The target is Na(+)-translocating NADH-quinone reductase subunit F from Negativicutes.

Target sequence: MPQLMTKEEIHEFGLQILSRYLEANAYEIEMMHPNMQMFPHIIAKKNGQLVFIIAATDVYPNKGSFADSEKAALLENAAKFDAQAACAYLGIANAAGAKAKDKELCGKAYKNANFLTDFGGLEFIYFKD

Starting nanobody, numbered sequentially along its chain: QVQLVESGGGLVQAGGSLRLSCTASGYSGPPNSMAWYRQAPGKERELVAAIFKKGIRLYADSVKGRFTISRDNTKNTVSLQMDSLKPEDTAVYYCNAFQLFGGSGKFEFFWGQGTQVTVSS

Co-folded model of the target and the binder:
């Protein structure tokens, strides 16, 4: 029987996707933490500027999200280090379900499955005013 | 297996100094980045200082000028020199190490068990 991924495993997979995106876009990854509750999840640098990143990954039809309070906490934390703050919202879909149109596989993330990825890039956040 | 072991914690009076040390064992070479975090009772674990690839150092504003992070790659050791200690520095201090395997996005990270620092007024 195929095993479902835990929320933590989905999050770590999302971090692997995000790290490849960041490297492909000229970011250096300085630090990563797979603990979902430990912000930031990634510290990266581009052109001498540090960015504190939180990432949320979910399974189709959902995409990751953060509450406004979580985004505010990230921004405050990043400011302590003269760093920018950004959110990454990732979605994954079981490729076998999508290709074969197998409804049983939709909405589920199985270990060792192939996935399609939906990621629109970093969303930078700033202090209001 | 990889283990991070912190040492150097203890009780010190305000204005005093401590030097924390963290040694990574089970590695064949140095990890890419090492850092110190701390957690006071009832608070979230927070980044205190980090030493990144290429020797870049990062400090929280609350410790700048008082704390110095340093690294000895020949012994896989990171240290945190803590001077002018204040009661608000009281916390469990955790060592962290991070390794990214480029191209694949695979990574490893490790925490130490923590060492208590208590600063009395």
């Amino acid at each position: 029987m195929p095993q479902l991924m835990t929320k933590e495993e989905i999050h770590e997979f999302g971090l692997q996707i995000l790290s490849r995106y960041l490297e492909a876009n000229a970011y250096e990854i300085e630090m990563m933490h797979p603990n979902m509750q430990m912000f930031p999840h990634i510290i990266a640098k581009k052109n001498g500027q540090l960015v504190f990143i939180i990432a949320a990954t979910d399974v189709y039809p959902n995409k990751g999200s953060f509450a406004d309070s979580e985004k505010a906490a990230l921004l405050e934390n990043a400011a302590k280090f003269d760093a920018q703050a950004a959110c990454a919202y990732l979605g994954i879909a079981n490729a076998a379900g999508a290709k074969a149109k197998d409804k049983e596989l939709c909405g589920k993330a199985y270990k060792n499955a192939n996935f399609l990825t939906d990621f629109g890039g970093l969303e930078f956040i700033y202090f209001k005013d | 297996q990889v283990q991070l072991v912190e040492s150097g914690g203890g009780l010190v009076q305000a204005g005093g100094s401590l030097r924390l040390s963290c040694t990574a064992s089970g590695y064949s070479g140095p990890p890419n980045s090492m850092a110190w975090y701390r957690q006071a009772p009832g608070k979230e674990r927070e980044l205190v200082a980090a030493i990144f690839k290429k020797g870049i150092r990062l400090y929280a504003d609350s410790v700048k000028g008082r704390f110095t992070i340093s690294r000895d790659n020949t012994k896989n050791t990171v240290s945190l020199q803590m001077d002018s200690l204040k009661p608000e520095d009281t916390a469990v201090y955790y060592c962290n190490a991070f390794q990214l395997f480029g191209g694949s996005g695979k990574f490893e990270f490790f925490w130490g068990q923590g060492t208590q620092v208590t600063v009395s007024s």

All structures and outcomes here are computed rather than measured, so read every effect on binding as a prediction.

The binder's S33, in CDR1, makes a hydrogen bond to the backbone of target E30. Would you expect S33K to help this binder engage the target? No, it is predicted to hinder engagement. The variant cannot be placed reliably on the target, so its contacts are unknown. A long, charged lysine may simply not fit where a small hydroxyl meets the target's backbone.

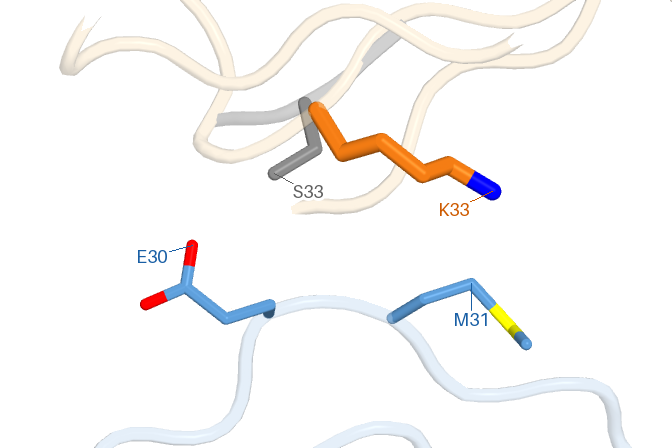
S33K is shown with target E30 and M31, with the old side chain in gray, the new one in orange and target residues in blue. Each close-up shows one of several predicted models, with close polar atoms joined by dashes; only those that persist from model to model count as bonds in the text.

In CDR3, the binder's G105 brushes Q16, S19 and R20 on a target helix. Would the G105P variant be preferred over the current lead, still the starting nanobody? No, the lead is predicted to bind better. No dependable binding arrangement emerges. Proline restricts the backbone far more than glycine does and may deny this loop the shape it needs.

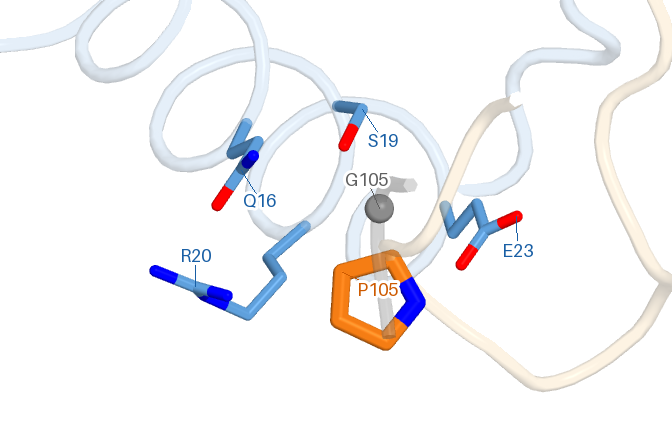
G105P is shown with target Q16, S19, R20 and E23.

The binder's F52 rests against target E30, its N96 grazes target M31 and H33, and its F98 lies along the target strand from I29 to M32. Judge the design combining F52L, N96H and F98V: does binding drop? Yes, predicted binding drops. L52 still meets target E30 and H96 settles against target H33, but V98 only skims target M32, and binder F107 loses target P34. Reduced coverage of the strand is a plausible cause, though the substitutions cannot be judged separately.

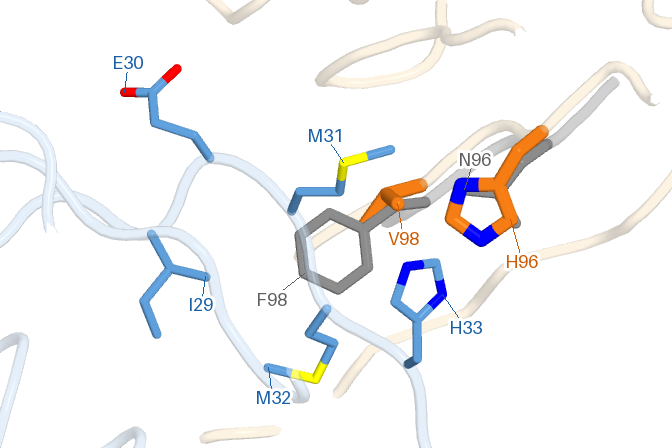
F98V and N96H are shown with target I29 through H33.

The binder's L100, in CDR3, leans on target I29. Is the L100F variant a stronger binder than the current lead? No, it is predicted to be about equivalent, and leucine stays. The ring keeps target I29 and also reaches S19, E23 and M32, while binder Y37 loses target M38 and binder F107 loses target L15. The local gains seem to be offset elsewhere.

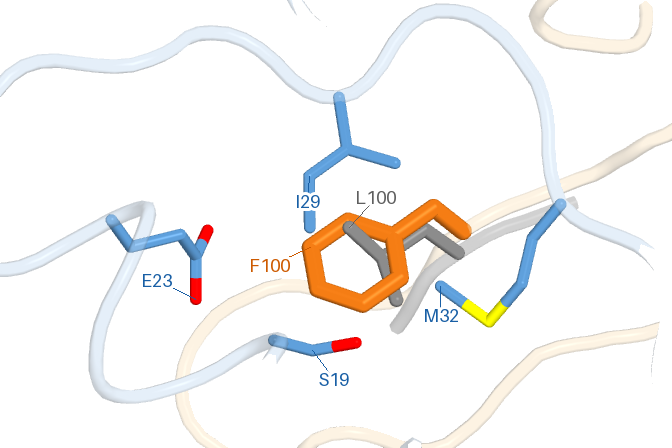
L100F is shown with target S19, E23, I29 and M32.

In the same loop, binder S104 has a backbone hydrogen bond to target R20. Would you expect S104G to help engagement? No, modelled engagement seems unaffected, and the substitution is set aside. Glycine makes the same bond, which suggests that the serine side chain adds little.

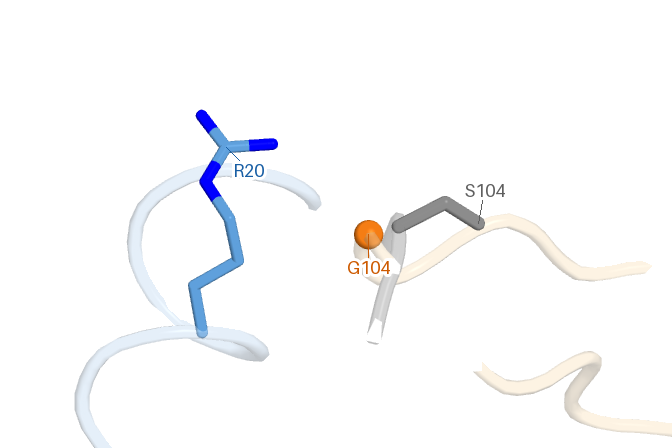
S104G is shown with target R20.

Over in CDR2, binder F52 sits against target E30. Would the F52Y variant be preferred over the current lead? No, the lead is expected to bind better. Tyrosine still rests on E30, so the contacts do not explain the loss. One possibility is that its added hydroxyl is partly shielded from water without finding a partner.

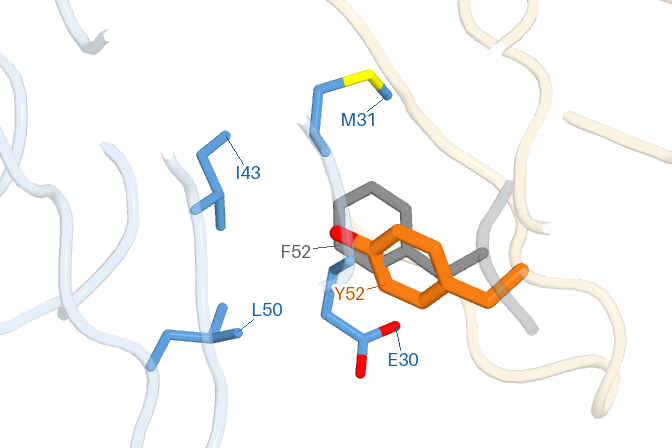
F52Y is shown with target E30, M31, I43 and L50.

The binder's K54, also in CDR2, forms a salt bridge with target E28. Judge the K54D variant: does binding drop? No, predicted binding climbs, and this design becomes the current lead. Aspartate bridges to target K45 instead, despite lying near the negative charges of target E28 and E30. Binder N32 gains a hydrogen bond to the backbone of target I29 and binder S33 meets target M31, while binder A60 leaves target F81. The new charge pairing and closer fit along the strand appear to outweigh the repulsion.

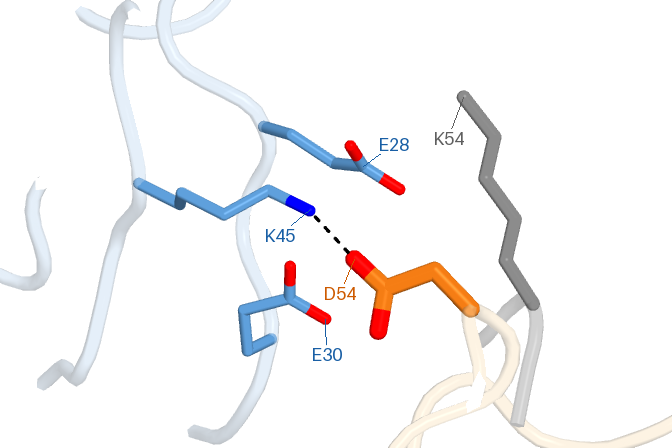
K54D is shown with target E28, E30 and K45.

Binder S33 now both bonds to the backbone of target E30 and touches target M31. Binder F52 contacts target E30, M31 and I43, and binder G103 just reaches target E23. Is a design with S33N, F52L and G103I a stronger binder than the current lead? No, it is predicted to be far weaker. There is no trustworthy complex to inspect. Extra bulk at position 33 or 103 could be responsible, but no single substitution can be blamed.

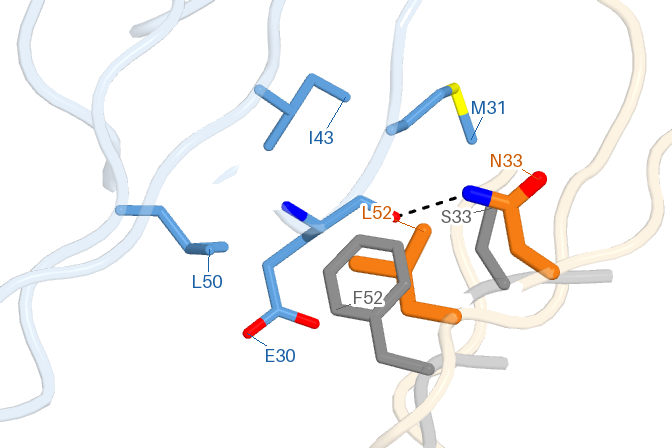
F52L and S33N are shown with target E30, M31, I43 and L50.

Consider binder S33 alone, tucked against target M31 and bonded to the E30 backbone. Would you expect S33L to help engagement? No, it is predicted to hinder it severely. The variant finds no convincing position on the target. Leucine is larger than serine and its side chain cannot hydrogen bond. Together with the lysine result, this suggests a tight site suited to a small polar residue.

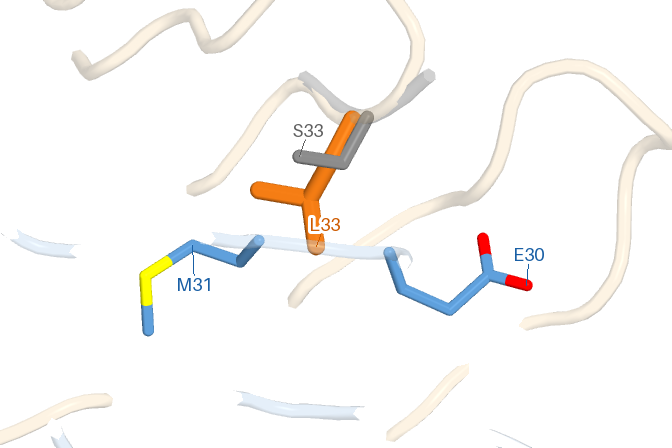
S33L is shown with target E30 and M31.

The binder's F98, in CDR3, spans target I29, E30, M31 and M32. Would the F98H variant be preferred over the current lead? No, the lead binds better in the prediction. Histidine keeps target M31 and M32 and bonds to the M32 backbone, but gives up I29 and E30. Binder N32 loses its bond to target I29, and binder S33 loses target M31. Contacts gained by binder A60 and D61 with target F81 and K80 apparently do not compensate.

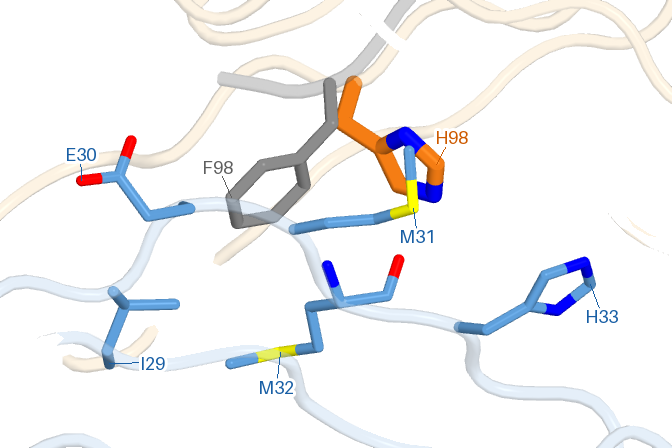
F98H is shown with target I29 through H33.

The ring of binder F52 lies against target E30, M31 and I43. Judge the F52P variant: does binding drop? Yes, computed binding drops. Proline retains only E30. Binder N32 and Y37 lose their hydrogen bonds to target I29 and H33, and binder S33 parts from target M31. Such scattered losses suggest that proline disturbs how CDR2 and its neighbors sit on the strand.

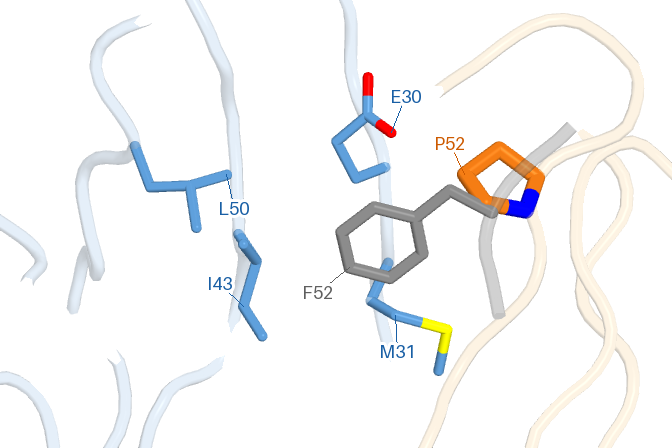
F52P is shown with target E30, M31, I43 and L50.

Return to binder F98, which covers the target strand from I29 to M32. Is the F98N variant a stronger binder than the current lead? No, the two are predicted to be roughly equivalent, so phenylalanine stays. Asparagine touches target M31 and bonds to the M32 backbone. Changes elsewhere resemble those with histidine, except that binder S33 keeps target M31 and binder L100 gains target M32. Those differences may explain why this polar replacement is tolerated.

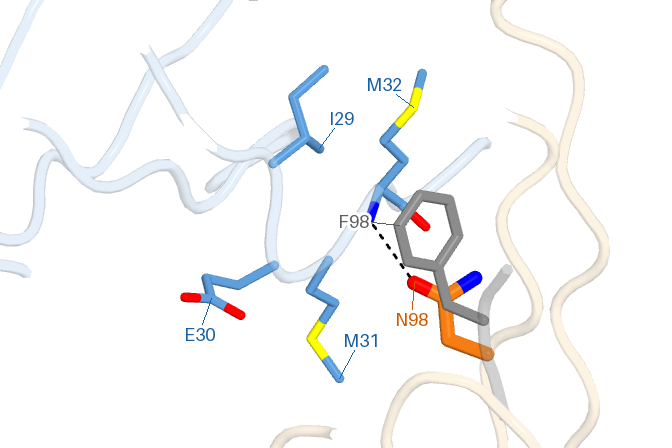
F98N is shown with target I29 through M32.

Binder D54 pairs with target K45 while sitting close to the like charges of target E28 and E30. Would you expect D54T to help engagement? No, it is expected to hinder it. Threonine makes only glancing contact with those glutamates, and the salt bridge is gone. The attraction to K45 seems to be worth more than relief from the repulsion.

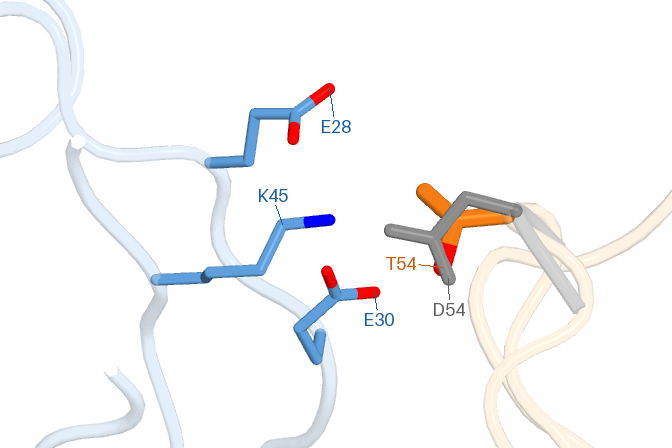
D54T is shown with target E28, E30 and K45.

Binder F52 meets target E30, M31 and I43, binder D54 bridges to target K45, and binder F109 rests on target P34. Would a design with F52Y, D54E and F109L be preferred over the current lead? No, the lead is predicted to bind far better. The modelled complex is too uncertain to supply contacts. F52Y was unfavorable alone and may contribute, but the effects of the longer acid and the smaller hydrophobic side chain remain unresolved.

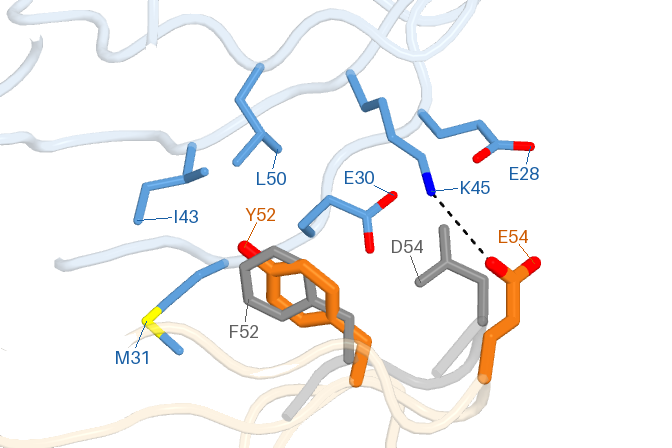
F52Y and D54E are shown with target E28, E30, M31, I43, K45 and L50.

In CDR3, binder F107 presses against target M32 and P34. Judge the F107V variant: does binding drop? Yes, it drops in the prediction. Valine holds on to M32 but not P34, probably because its short, branched side chain cannot span this nonpolar patch as the ring does.

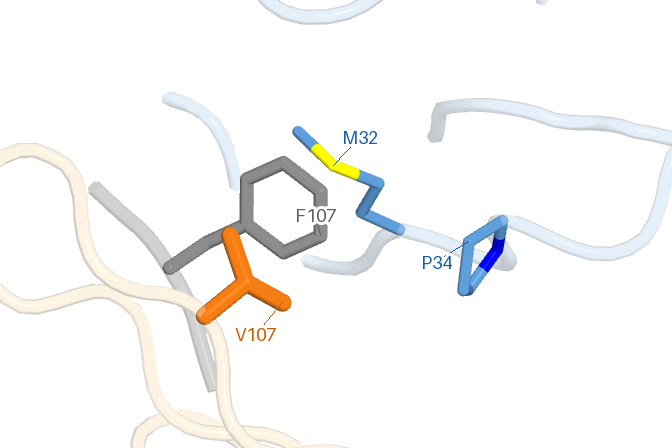
F107V is shown with target M32 and P34.

The neighboring binder residue, K106, has no consistent contact with the target. Is the K106L variant a stronger binder than the current lead? Yes, it is predicted to be stronger, and K106L is carried forward with K54D. Leucine only brushes target Q16, which hardly explains the gain. Removing a charge or shifting the loop's preferred shape might matter.

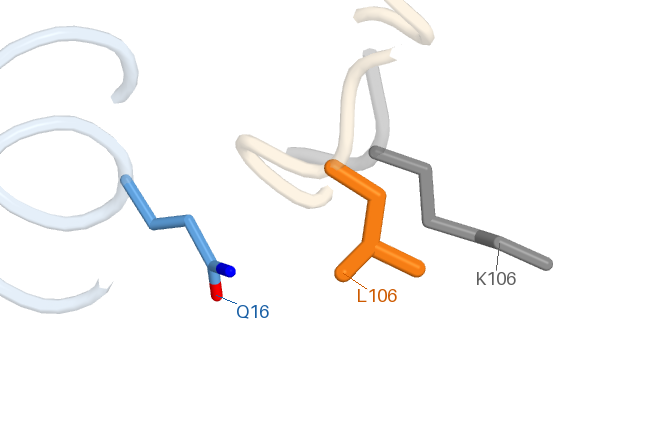
K106L is shown with target Q16.

In this lead, binder G103 has a backbone hydrogen bond to target E23. Would you expect G103R to help engagement? No, it is predicted to hinder it. Arginine merely grazes target R20 and E23, forming no salt bridge, and the backbone bond disappears. Binder F107 gains target L15, but binder N32, S33 and F52 lose contacts with target I29, M31 and I43, respectively. Glycine probably allows a close approach that an opposite charge cannot replace.

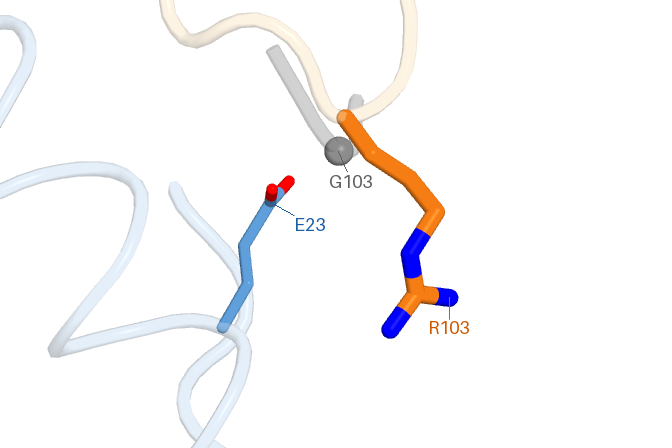
G103R is shown with target E23.

Binder F52 contacts target E30, M31 and I43, binder I56 leans on target K45, and binder F109 now covers target H33 and P34. Would a design with F52L, I56G and F109N be preferred over the current lead? Yes, it is predicted to bind better, and all three substitutions are kept. L52 retains only target E30, and G56 has no lasting contact. N109 stays against target P34 while hydrogen bonding to H33 and the M32 backbone.

Elsewhere, binder K53 and D61 gain backbone hydrogen bonds to target E30 and K80, and binder F107 reaches target L15, while binder N32 and S33 lose target I29 and M31. The new polar contacts may outweigh the lost packing, although the credit belongs to the combination.

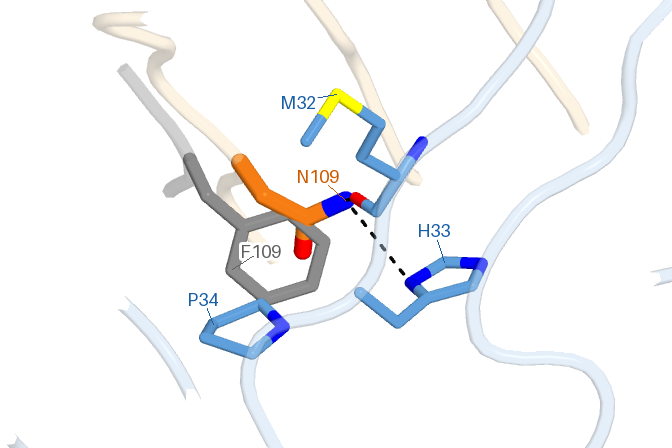
F109N is shown with target M32, H33 and P34.

The best design overall carries F52L, K54D, I56G, K106L and F109N. It is predicted to bind far better than the starting nanobody, and its interface is modelled with confidence.

Final sequence: QVQLVESGGGLVQAGGSLRLSCTASGYSGPPNSMAWYRQAPGKERELVAAILKDGGRLYADSVKGRFTISRDNTKNTVSLQMDSLKPEDTAVYYCNAFQLFGGSGLFENFWGQGTQVTVSS

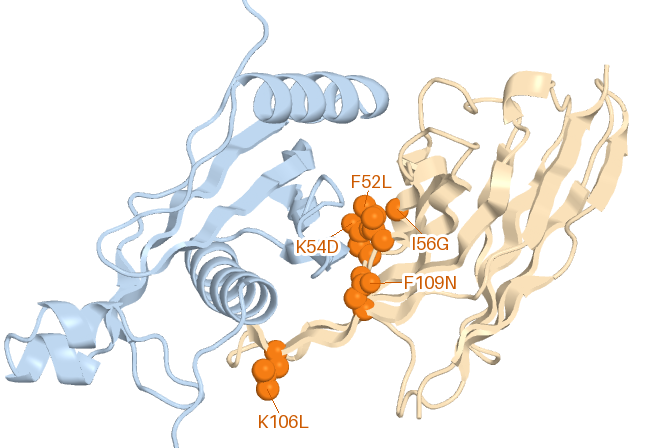
The whole final complex is shown with the target in pale blue, the binder in pale orange and the side chains that differ from the start as orange spheres.

Against this target, the predictions favor a binder that follows the strand from E28 to H33 with a mix of hydrogen bonds and nonpolar packing. On the binder, that means a small serine at 33, an aspartate at 54 facing target K45, and a large hydrophobic side chain at 107 spanning target M32 and P34. Position 98 accepts phenylalanine or asparagine, and leucine is preferred to lysine at 106. Asparagine at 109 is favored in company with leucine at 52 and glycine at 56. The binder's framework completes the modelled interface, with Y37 and W111 against target H33 and M38, and L47 and L58 against target F81.

The predictions argue against bulky residues at binder position 33, tyrosine or proline at 52, losing the aspartate at 54, histidine at 98 and valine at 107. Beside the target helix, they favor keeping the binder's glycines over arginine at 103 or proline at 105.